User: The target is an HNH nuclease domain-containing protein, possibly just one domain of it.

Target sequence: MSNDLRSVSIEWKEHPVFTNYLIQNGGLVKNKKTGKILKTRYDKGGRERVNLSQNGLYKTVYVYRLVAETYIPNPNNYNTVHHLDHDKTNNAWYNLEWCDFSTNLLYEKKGLS

Starting nanobody, numbered sequentially along the chain: QVQLQESGGGLVQAGGSLKLSCTASGLLSNIIAMGWFRQIARKKREFVASIFLPNGRTNYLDSVKGRFIISRDDAKNTLYLQMNSLKPEDTAVYYCAARGVARDGDLYSFTMYWGQGTQVTVSS

Predicted structure:
Amino acid sequence: MSNDLRSVSIEWKEHPVFTNYLIQNGGLVKNKKTGKILKTRYDKGGRERVNLSQNGLYKTVYVYRLVAETYIPNPNNYNTVHHLDHDKTNNAWYNLEWCDFSTNLLYEKKGLS
Amino acid sequence: QVQLQESGGGLVQAGGSLKLSCTASGLLSNIIAMGWFRQIARKKREFVASIFLPNGRTNYLDSVKGRFIISRDDAKNTLYLQMNSLKPEDTAVYYCAARGVARDGDLYSFTMYWGQGTQVTVSS
């Protein structure tokens, strides 16, 4: 494909809630103070999770949600995030879309996007 | 701002092969992914295959894995879908799709572009 299609750059931004962490637009999570990339694990459905702690908050969170919360507008305040290529391990910003639960369930059943 | 033109559809016997093409034109600098969807009669459009353009990562609907191959020719701005071992249940209108991205402040915003579709009919 022509032109500038391969110019998408790697970016790190502070998560809006877990402000001790930087979220990569490609799905890595980094401790801001130590610079260490956090280890993750996958749930039964193939979704990647990470343990975060900040200011007394301890949570296991999905990486795809961290990416979407940091990079993807959610003007309609949807609750769920759809993986557009149907690969639950691909948490890159280009692959994520906020959607309602019923739409997300349809995507999973039929592969619709 | 982006236009997609599909070609290569037609009638083919079960077990046969077909290669679809999709030529992209217009403002392509913000296209980050392309793919194929299909609409089987009286059903909603379903995902078939995709490619992420910067790194070539592909994904496929489970029922077409090993039979369909998505590929591209960057010089021609053309996306392909090689469809092998075709089955009657693959009969559908096939749509080329492209996902555009723009930066809106600190966030990304997305647009989907669609082709007109090309009919694939697989007879037994």

Advisor: Every structure and effect described here is a computed prediction, not a measurement.

User: The first mutant combines Ser29Thr and Asn30Ile in CDR1 with Phe52Leu in CDR2. The starting nanobody has no reliable pose, so the old residues have no known contacts. Is the mutant predicted to bind less or more avidly?

Advisor: Far more avidly, in the prediction, and all three edits are carried forward. Leu52 rests against the target's Asp85, Tyr94 and Asn95, Ile30 grazes its Asp4 and Ser7, and Thr29 makes no lasting contact. Leucine may fit well beside the tyrosine ring, but the gain cannot be assigned to one edit.

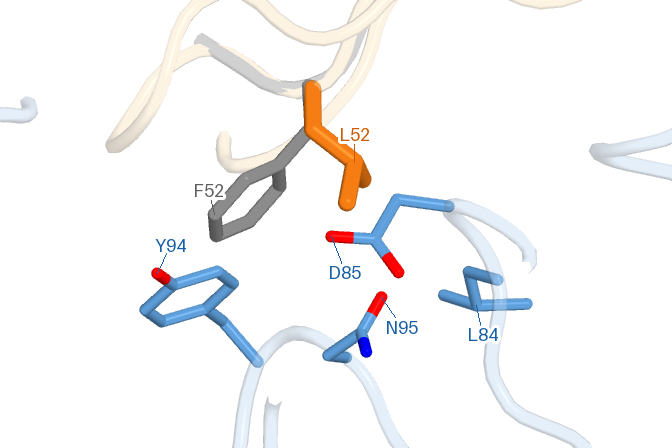
Phe52Leu near the target's Leu84, Asp85, Tyr94 and Asn95, with the old binder laid onto the new pose, the old side chain gray, the new one orange and target residues blue. The close-ups each come from a single predicted structure, whose polar contacts are dashed; the description keeps to bonds found in a majority of the models.

User: Leu107Gly changes a CDR3 residue lying against the target's Tyr71 and Pro73. Is it expected to bind less well than the best design so far?

Advisor: Yes, weaker binding is predicted. Gly107 only brushes the target's Lys13 and Tyr71. Elsewhere, the binder's Ile32 loses target Trp93, and its Arg57 loses a salt bridge to target Asp85. Leucine probably supplies nonpolar surface that glycine cannot.

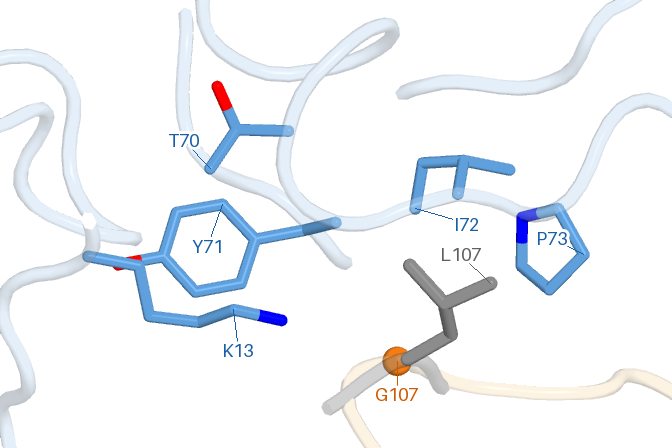
Leu107Gly with the target's Lys13, Tyr71, Ile72 and Pro73.

User: In CDR1, Ile32 sits against the target's Trp93 and Tyr94. Is Ile32Phe expected to be a poorer binder?

Advisor: Yes, a poorer binder is expected. Phe32 keeps Tyr94 but loses Trp93, and the binder's Arg57 again loses its bridge to target Asp85. A rigid ring may be the wrong shape to meet both aromatics.

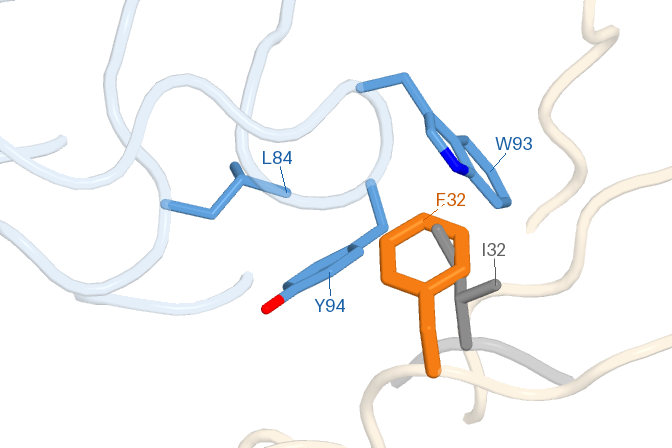
Ile32Phe with the target's Leu84, Trp93 and Tyr94.

User: Take Leu52Phe with Leu107Gly. Leu52 contacts the target's Asp85, Tyr94 and Asn95, and Leu107 its Tyr71 and Pro73. Is this a predicted improvement?

Advisor: No, it's a large predicted step backward, with no dependable pose. The drop exceeds that of Leu107Gly alone, which suggests that Phe52 adds a cost when the CDR3 packing is already weakened.

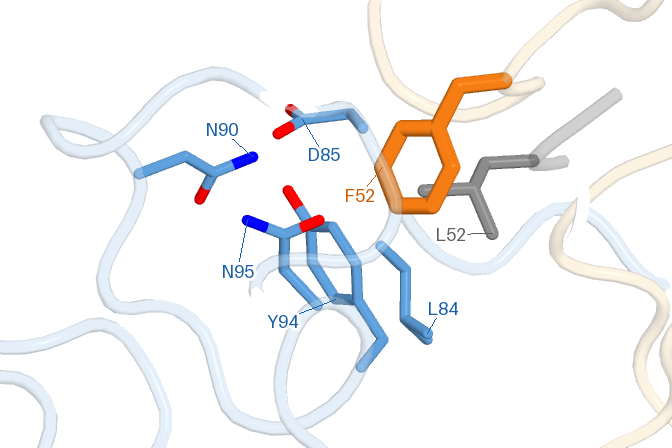
Leu52Phe with the target's Leu84, Asp85, Tyr94 and Asn95.

User: Ile32Leu swaps the residue against the target's Trp93 and Tyr94 for its isomer. Is it predicted to bind more strongly?

Advisor: No, it is predicted to bind far more weakly, and no convincing pose forms. Size and hydrophobicity hardly change, so shape is the likely cause. Isoleucine branches at the beta carbon, next to the backbone, whereas leucine and phenylalanine branch farther out.

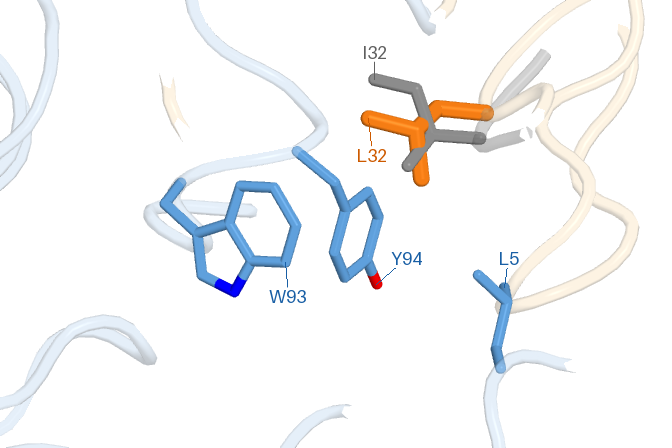
Ile32Leu with the target's Leu5, Trp93 and Tyr94.

User: Now Leu52Phe comes with Phe110Pro. Leu52 meets the target's Asp85, Tyr94 and Asn95, while Phe110, in CDR3, lies on its Ile72 and Trp93. Is the modelled binding less or more avid?

Advisor: About equally avid in the model, so the best design so far stays. The pose shifts, and Phe52 adds target Leu84 to leucine's contacts, while Pro110 only skims target Pro73. The binder's Ile32 loses target Trp93. Its Arg57 trades the Asp85 salt bridge and Asp87 packing for a hydrogen bond to the target's Asp85 backbone. Gains may offset losses, so phenylalanine at 52 seems tolerable in some settings.

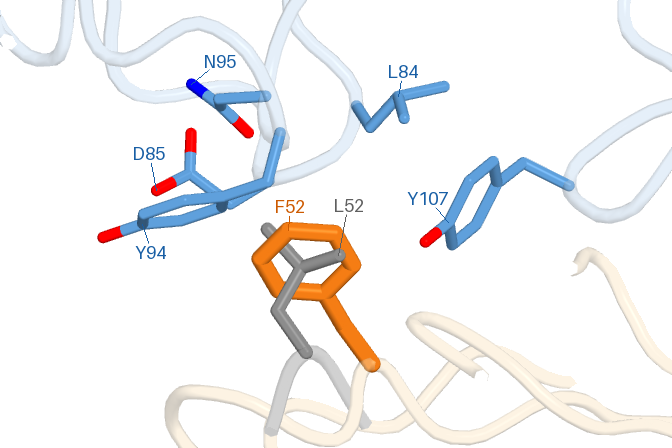
Leu52Phe with the target's Leu84, Asp85, Tyr94 and Asn95.

User: Leu53, in CDR2, makes only glancing contact with the target's Leu5. Is Leu53Phe expected to bind less well?

Advisor: Yes, much weaker binding is expected, with no reliable pose. So light a contact does not explain the loss. An aromatic ring might disturb the loop between the binder's Leu52 and Pro54, which both touch target Tyr94.

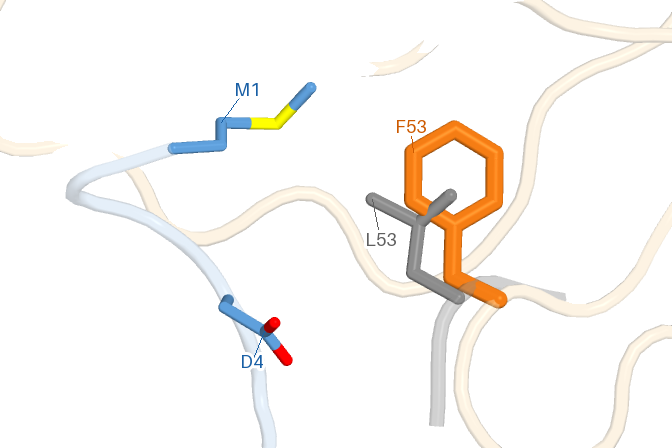
Leu53Phe with the target's Met1 and Asp4.

User: Consider Leu28His, Thr29Ser and Leu52Ser. In CDR1, Leu28 grazes the target's Asn3 and Thr29 has no stable partner, while Leu52 contacts its Asp85, Tyr94 and Asn95. Is this a poorer binder in the prediction?

Advisor: Yes, a far poorer one is predicted, without a trustworthy pose. Small, polar serine probably cannot fill the space that leucine or phenylalanine occupies at 52, though the CDR1 edits may contribute.

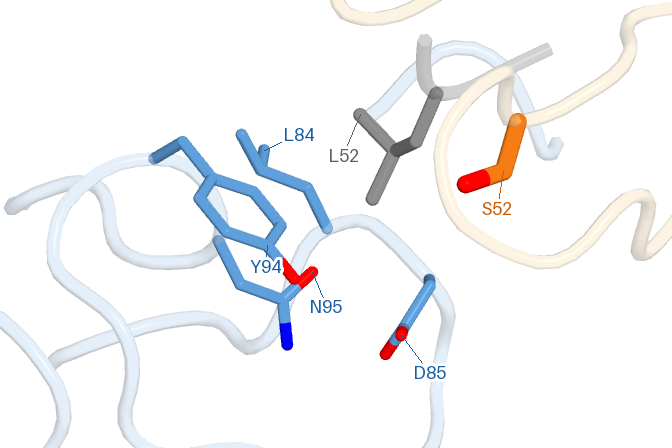
Leu52Ser with the target's Leu84, Asp85, Tyr94 and Asn95.

User: What about Ile31Leu, Arg57Glu and Asn59Gly? Ile31, in CDR1, has no consistent contact. In CDR2, Arg57 packs and forms salt bridges with the target's Asp85 and Asp87, and Asn59 leans on its His86. Is an improvement expected?

Advisor: No, a large step backward is expected, and the pose becomes uncertain. Glutamate would put negative charge beside two target aspartates, and glycine removes the side chain meeting His86. Repulsion is plausible, but these edits are not separated.

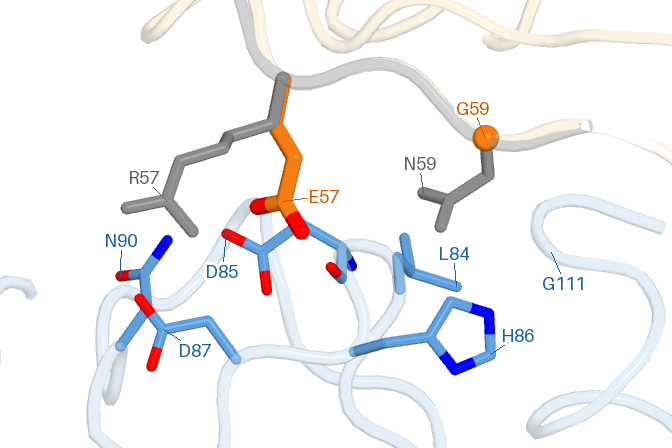
Arg57Glu and Asn59Gly near the target's Asp85, His86 and Asp87, with the mutant laid onto the earlier design's pose.

User: Another mutant has Leu53Pro, Pro54Gln and Val101Ile. Leu53 brushes the target's Leu5, Pro54 rests on its Tyr94, and Val101, in CDR3, on its Trp93. Is it predicted to bind more strongly?

Advisor: No, it is predicted to bind far more weakly, with no settled pose. Proline restricts the backbone, so moving it could reshape CDR2, while isoleucine could crowd target Trp93. Either or both may be responsible.

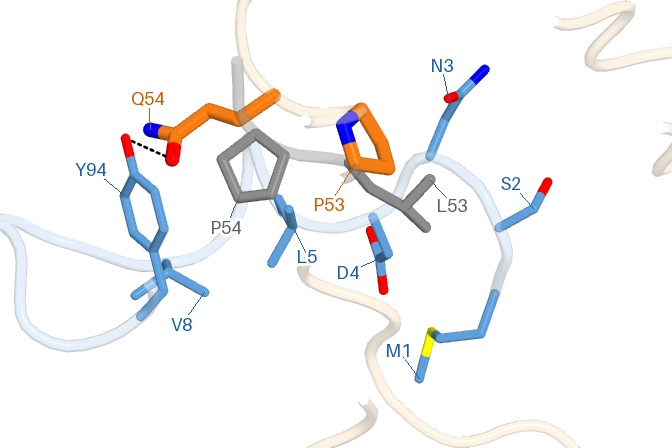
Pro54Gln and Leu53Pro with the target's Met1 to Leu5, Val8 and Tyr94.

User: Pro54Asp, Arg57Gly and Arg103Glu come together. Pro54 lies on the target's Tyr94, Arg57 pairs with its Asp85 and Asp87, and Arg103, in CDR3, forms a salt bridge with its Glu11. Is predicted binding less or more avid?

Advisor: Far less avid, by prediction, and no credible pose remains. The binder loses two positive charges and gains two negative ones, which probably suits this acidic surface badly. Losing the proline's packing may also matter.

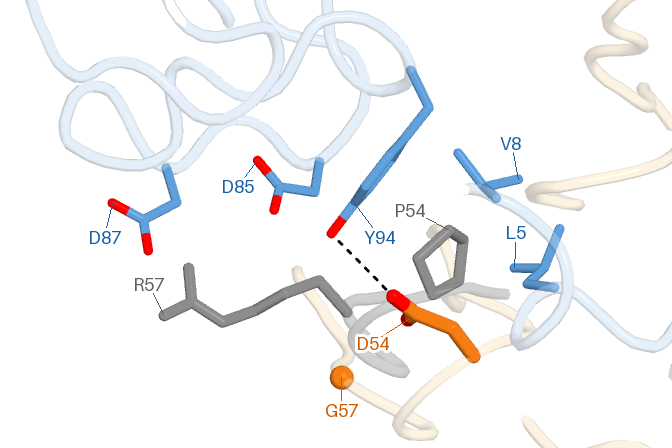
Pro54Asp and Arg57Gly with the target's Leu5, Asp85, Asp87 and Tyr94.

User: Leu53Tyr replaces the leucine that lightly touches the target's Leu5. Is it expected to bind less well?

Advisor: Yes, weaker binding is predicted, though the drop is smaller than with phenylalanine. The pose moves, and Tyr53 just reaches target Asn3. The binder's Phe37 and Met112 gain target Leu112, but its Ile32 loses Trp93, Leu52 loses Asn95, and Arg57 loses the Asp85 bridge. Both rings seem awkward here, with the hydroxyl perhaps better suited to a partly exposed site.

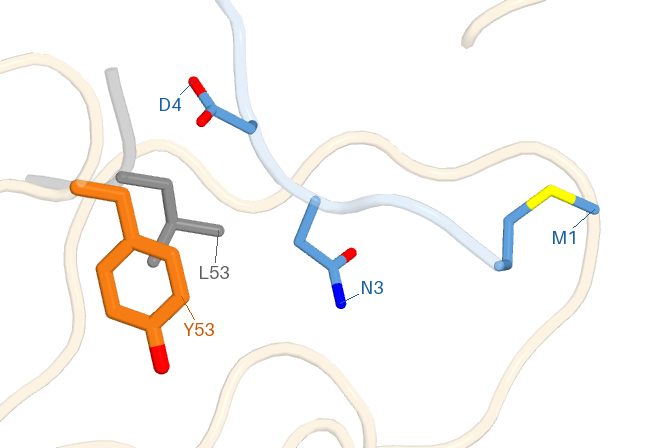
Leu53Tyr with the target's Met1, Asn3 and Asp4.

User: Take Arg57Tyr with Tyr108Trp. Arg57 bridges to the target's Asp85 and Asp87. Tyr108, in CDR3, hydrogen bonds to its Glu11 and Asn25, packs against its Tyr71 and Trp93, and pairs backbones with Tyr71. Is a poorer binder expected?

Advisor: Yes, a far poorer binder is expected, with no reliable pose. Tyrosine at 57 cannot form salt bridges, and tryptophan at 108 is bulkier and lacks the hydroxyl. Both probably cost polar contacts, in unknown shares.

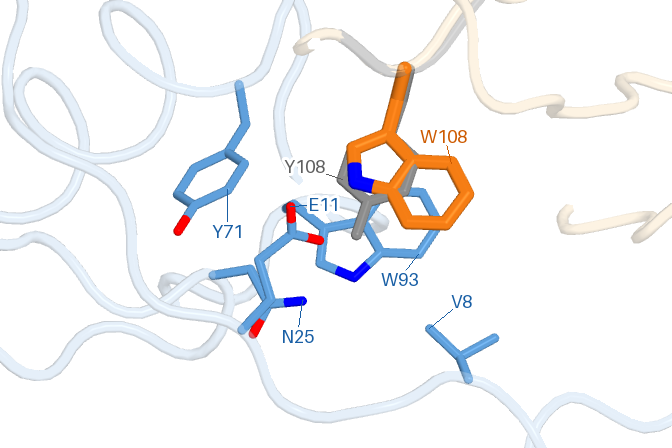
Tyr108Trp with the target's Val8, Glu11, Asn25, Tyr71 and Trp93.

User: Here are Ile30Asn, Leu52Phe and Leu107Gly. Ile30 skims the target's Asp4 and Ser7, Leu52 contacts its Asp85, Tyr94 and Asn95, and Leu107 its Tyr71 and Pro73. Is this an improvement in the model?

Advisor: No, it's a large modelled step backward, lacking a dependable pose. Leu52Phe with Leu107Gly already has that effect, so this shows only that asparagine at 30 does not rescue the pair.

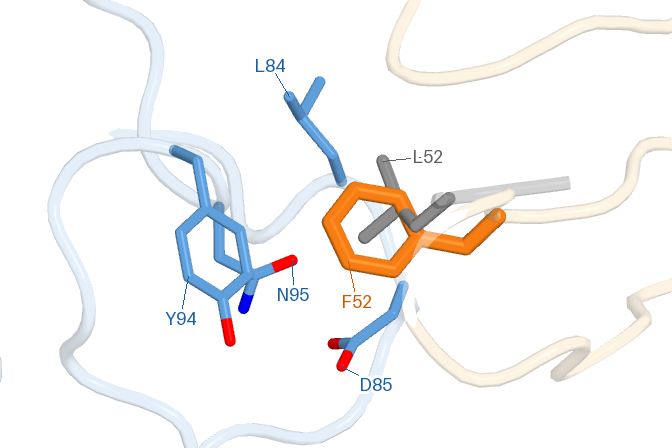
Leu52Phe with the target's Leu84, Asp85, Tyr94 and Asn95.

User: Ile32Val comes with Ala33Ser in CDR1. Ile32 sits against the target's Trp93 and Tyr94, and Ala33 has no lasting contact. Is the mutant predicted to bind more strongly?

Advisor: Yes, it is predicted to bind more strongly, and both edits are carried forward. In a shifted pose, Val32 keeps both aromatics and adds target Leu5, while Ser33 has no steady partner. The binder's framework Phe47 gains target Tyr107, and its Arg99 hydrogen bonds to the target's Leu96 backbone. Arg57 loses its Asp85 bridge and Asp87 packing, so those seem dispensable. Valine fits a preference for beta branching, though serine may share the credit.

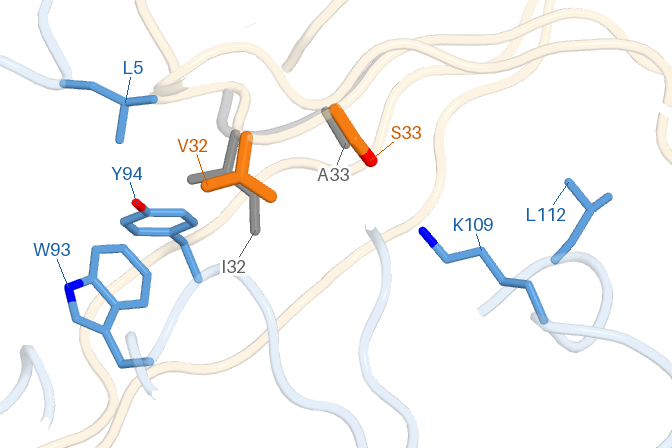
Ile32Val and Ala33Ser with the target's Leu5, Trp93 and Tyr94.

User: In CDR3, Asp106 packs against the target's Lys13 and forms a salt bridge with it. Is Asp106Gly predicted to bind less or more avidly than the best design so far?

Advisor: More avidly, in the prediction, so Gly106 is kept. Its backbone hydrogen bonds to target Lys13. The binder's Phe37 and Phe47 leave target Tyr107, Phe47 gains target Leu112, and the binder's Ser50 hydrogen bonds to target Ser113. Exposed salt bridges often contribute little, and glycine's flexibility may let the loop settle better.

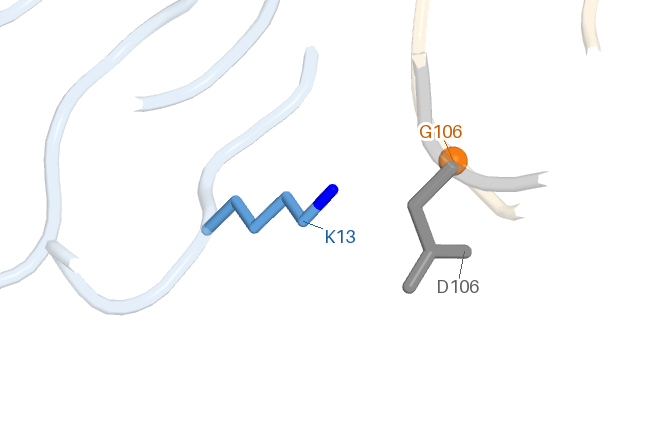
Asp106Gly with the target's Lys13.

User: Consider Leu53Tyr with Ser109Tyr. Leu53 now has no stable contact, and Ser109, in CDR3, grazes the target's Pro73. Is weaker binding expected?

Advisor: Yes, far weaker binding is expected, with no convincing pose. Tyr53 was already unfavorable in an earlier background, and a ring at 109 might crowd the packing of the binder's Tyr108 and Phe110.

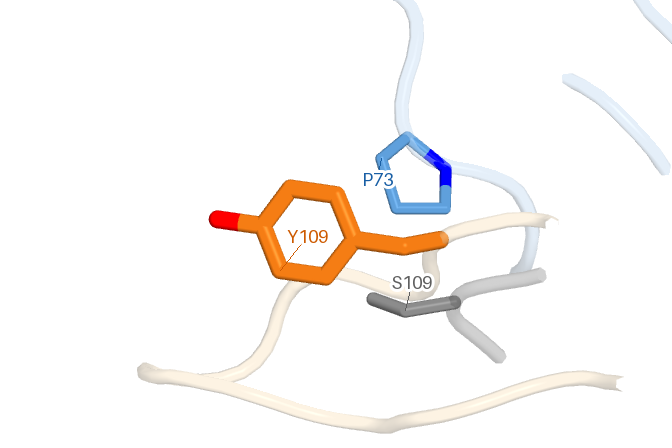
Ser109Tyr near the target's Pro73, with the mutant laid onto the earlier design's pose.

User: Which design is best overall?

Advisor: The one carrying Ser29Thr, Asn30Ile, Ile32Val, Ala33Ser, Phe52Leu and Asp106Gly. It is predicted to bind far better than the start, with moderate confidence in its interface.

Final sequence: QVQLQESGGGLVQAGGSLKLSCTASGLLTIIVSMGWFRQIARKKREFVASILLPNGRTNYLDSVKGRFIISRDDAKNTLYLQMNSLKPEDTAVYYCAARGVARDGGLYSFTMYWGQGTQVTVSS

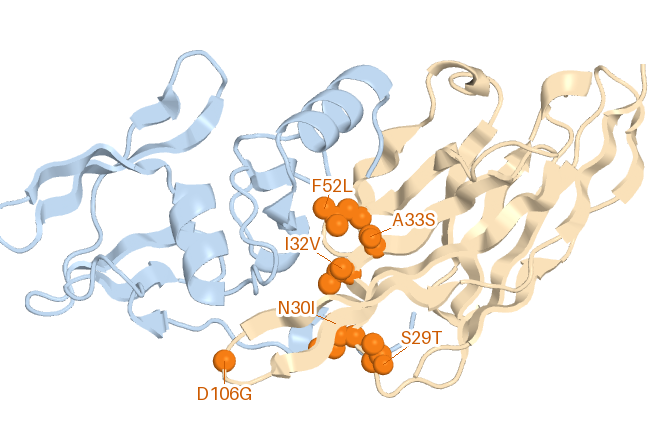
The whole final complex, with the target pale blue, the binder pale orange and side chains that differ from the start as orange spheres.

User: What does this target want from a binder?

Advisor: The predictions favor close nonpolar packing around the target's Trp93 and Tyr94. The binder supplies a beta-branched residue at 32, with valine in the best design, along with Leu52, Pro54, Val101 and Phe110, though 52 and 110 can change together. Nearby, its Ile30 covers target Leu5 and Val8.

At the target's Tyr71 and Pro73, they favor a hydrophobic side chain such as leucine at binder position 107, preceded by a flexible glycine. The binder's Tyr108 offers both a ring for packing and a hydroxyl for target Glu11 and Asn25. Its Arg57, Arg99 and Arg103 complement target Asp87, Glu97 and Glu11, although none of these four binder residues is tested alone.

The predictions disfavor leucine or phenylalanine at binder position 32, aromatic rings at 53 and glycine at 107. Less certainly, since the evidence comes from combined edits, they also disfavor serine at 52, bulkier residues at 108 or 109, and negative charge facing the target's acidic side chains.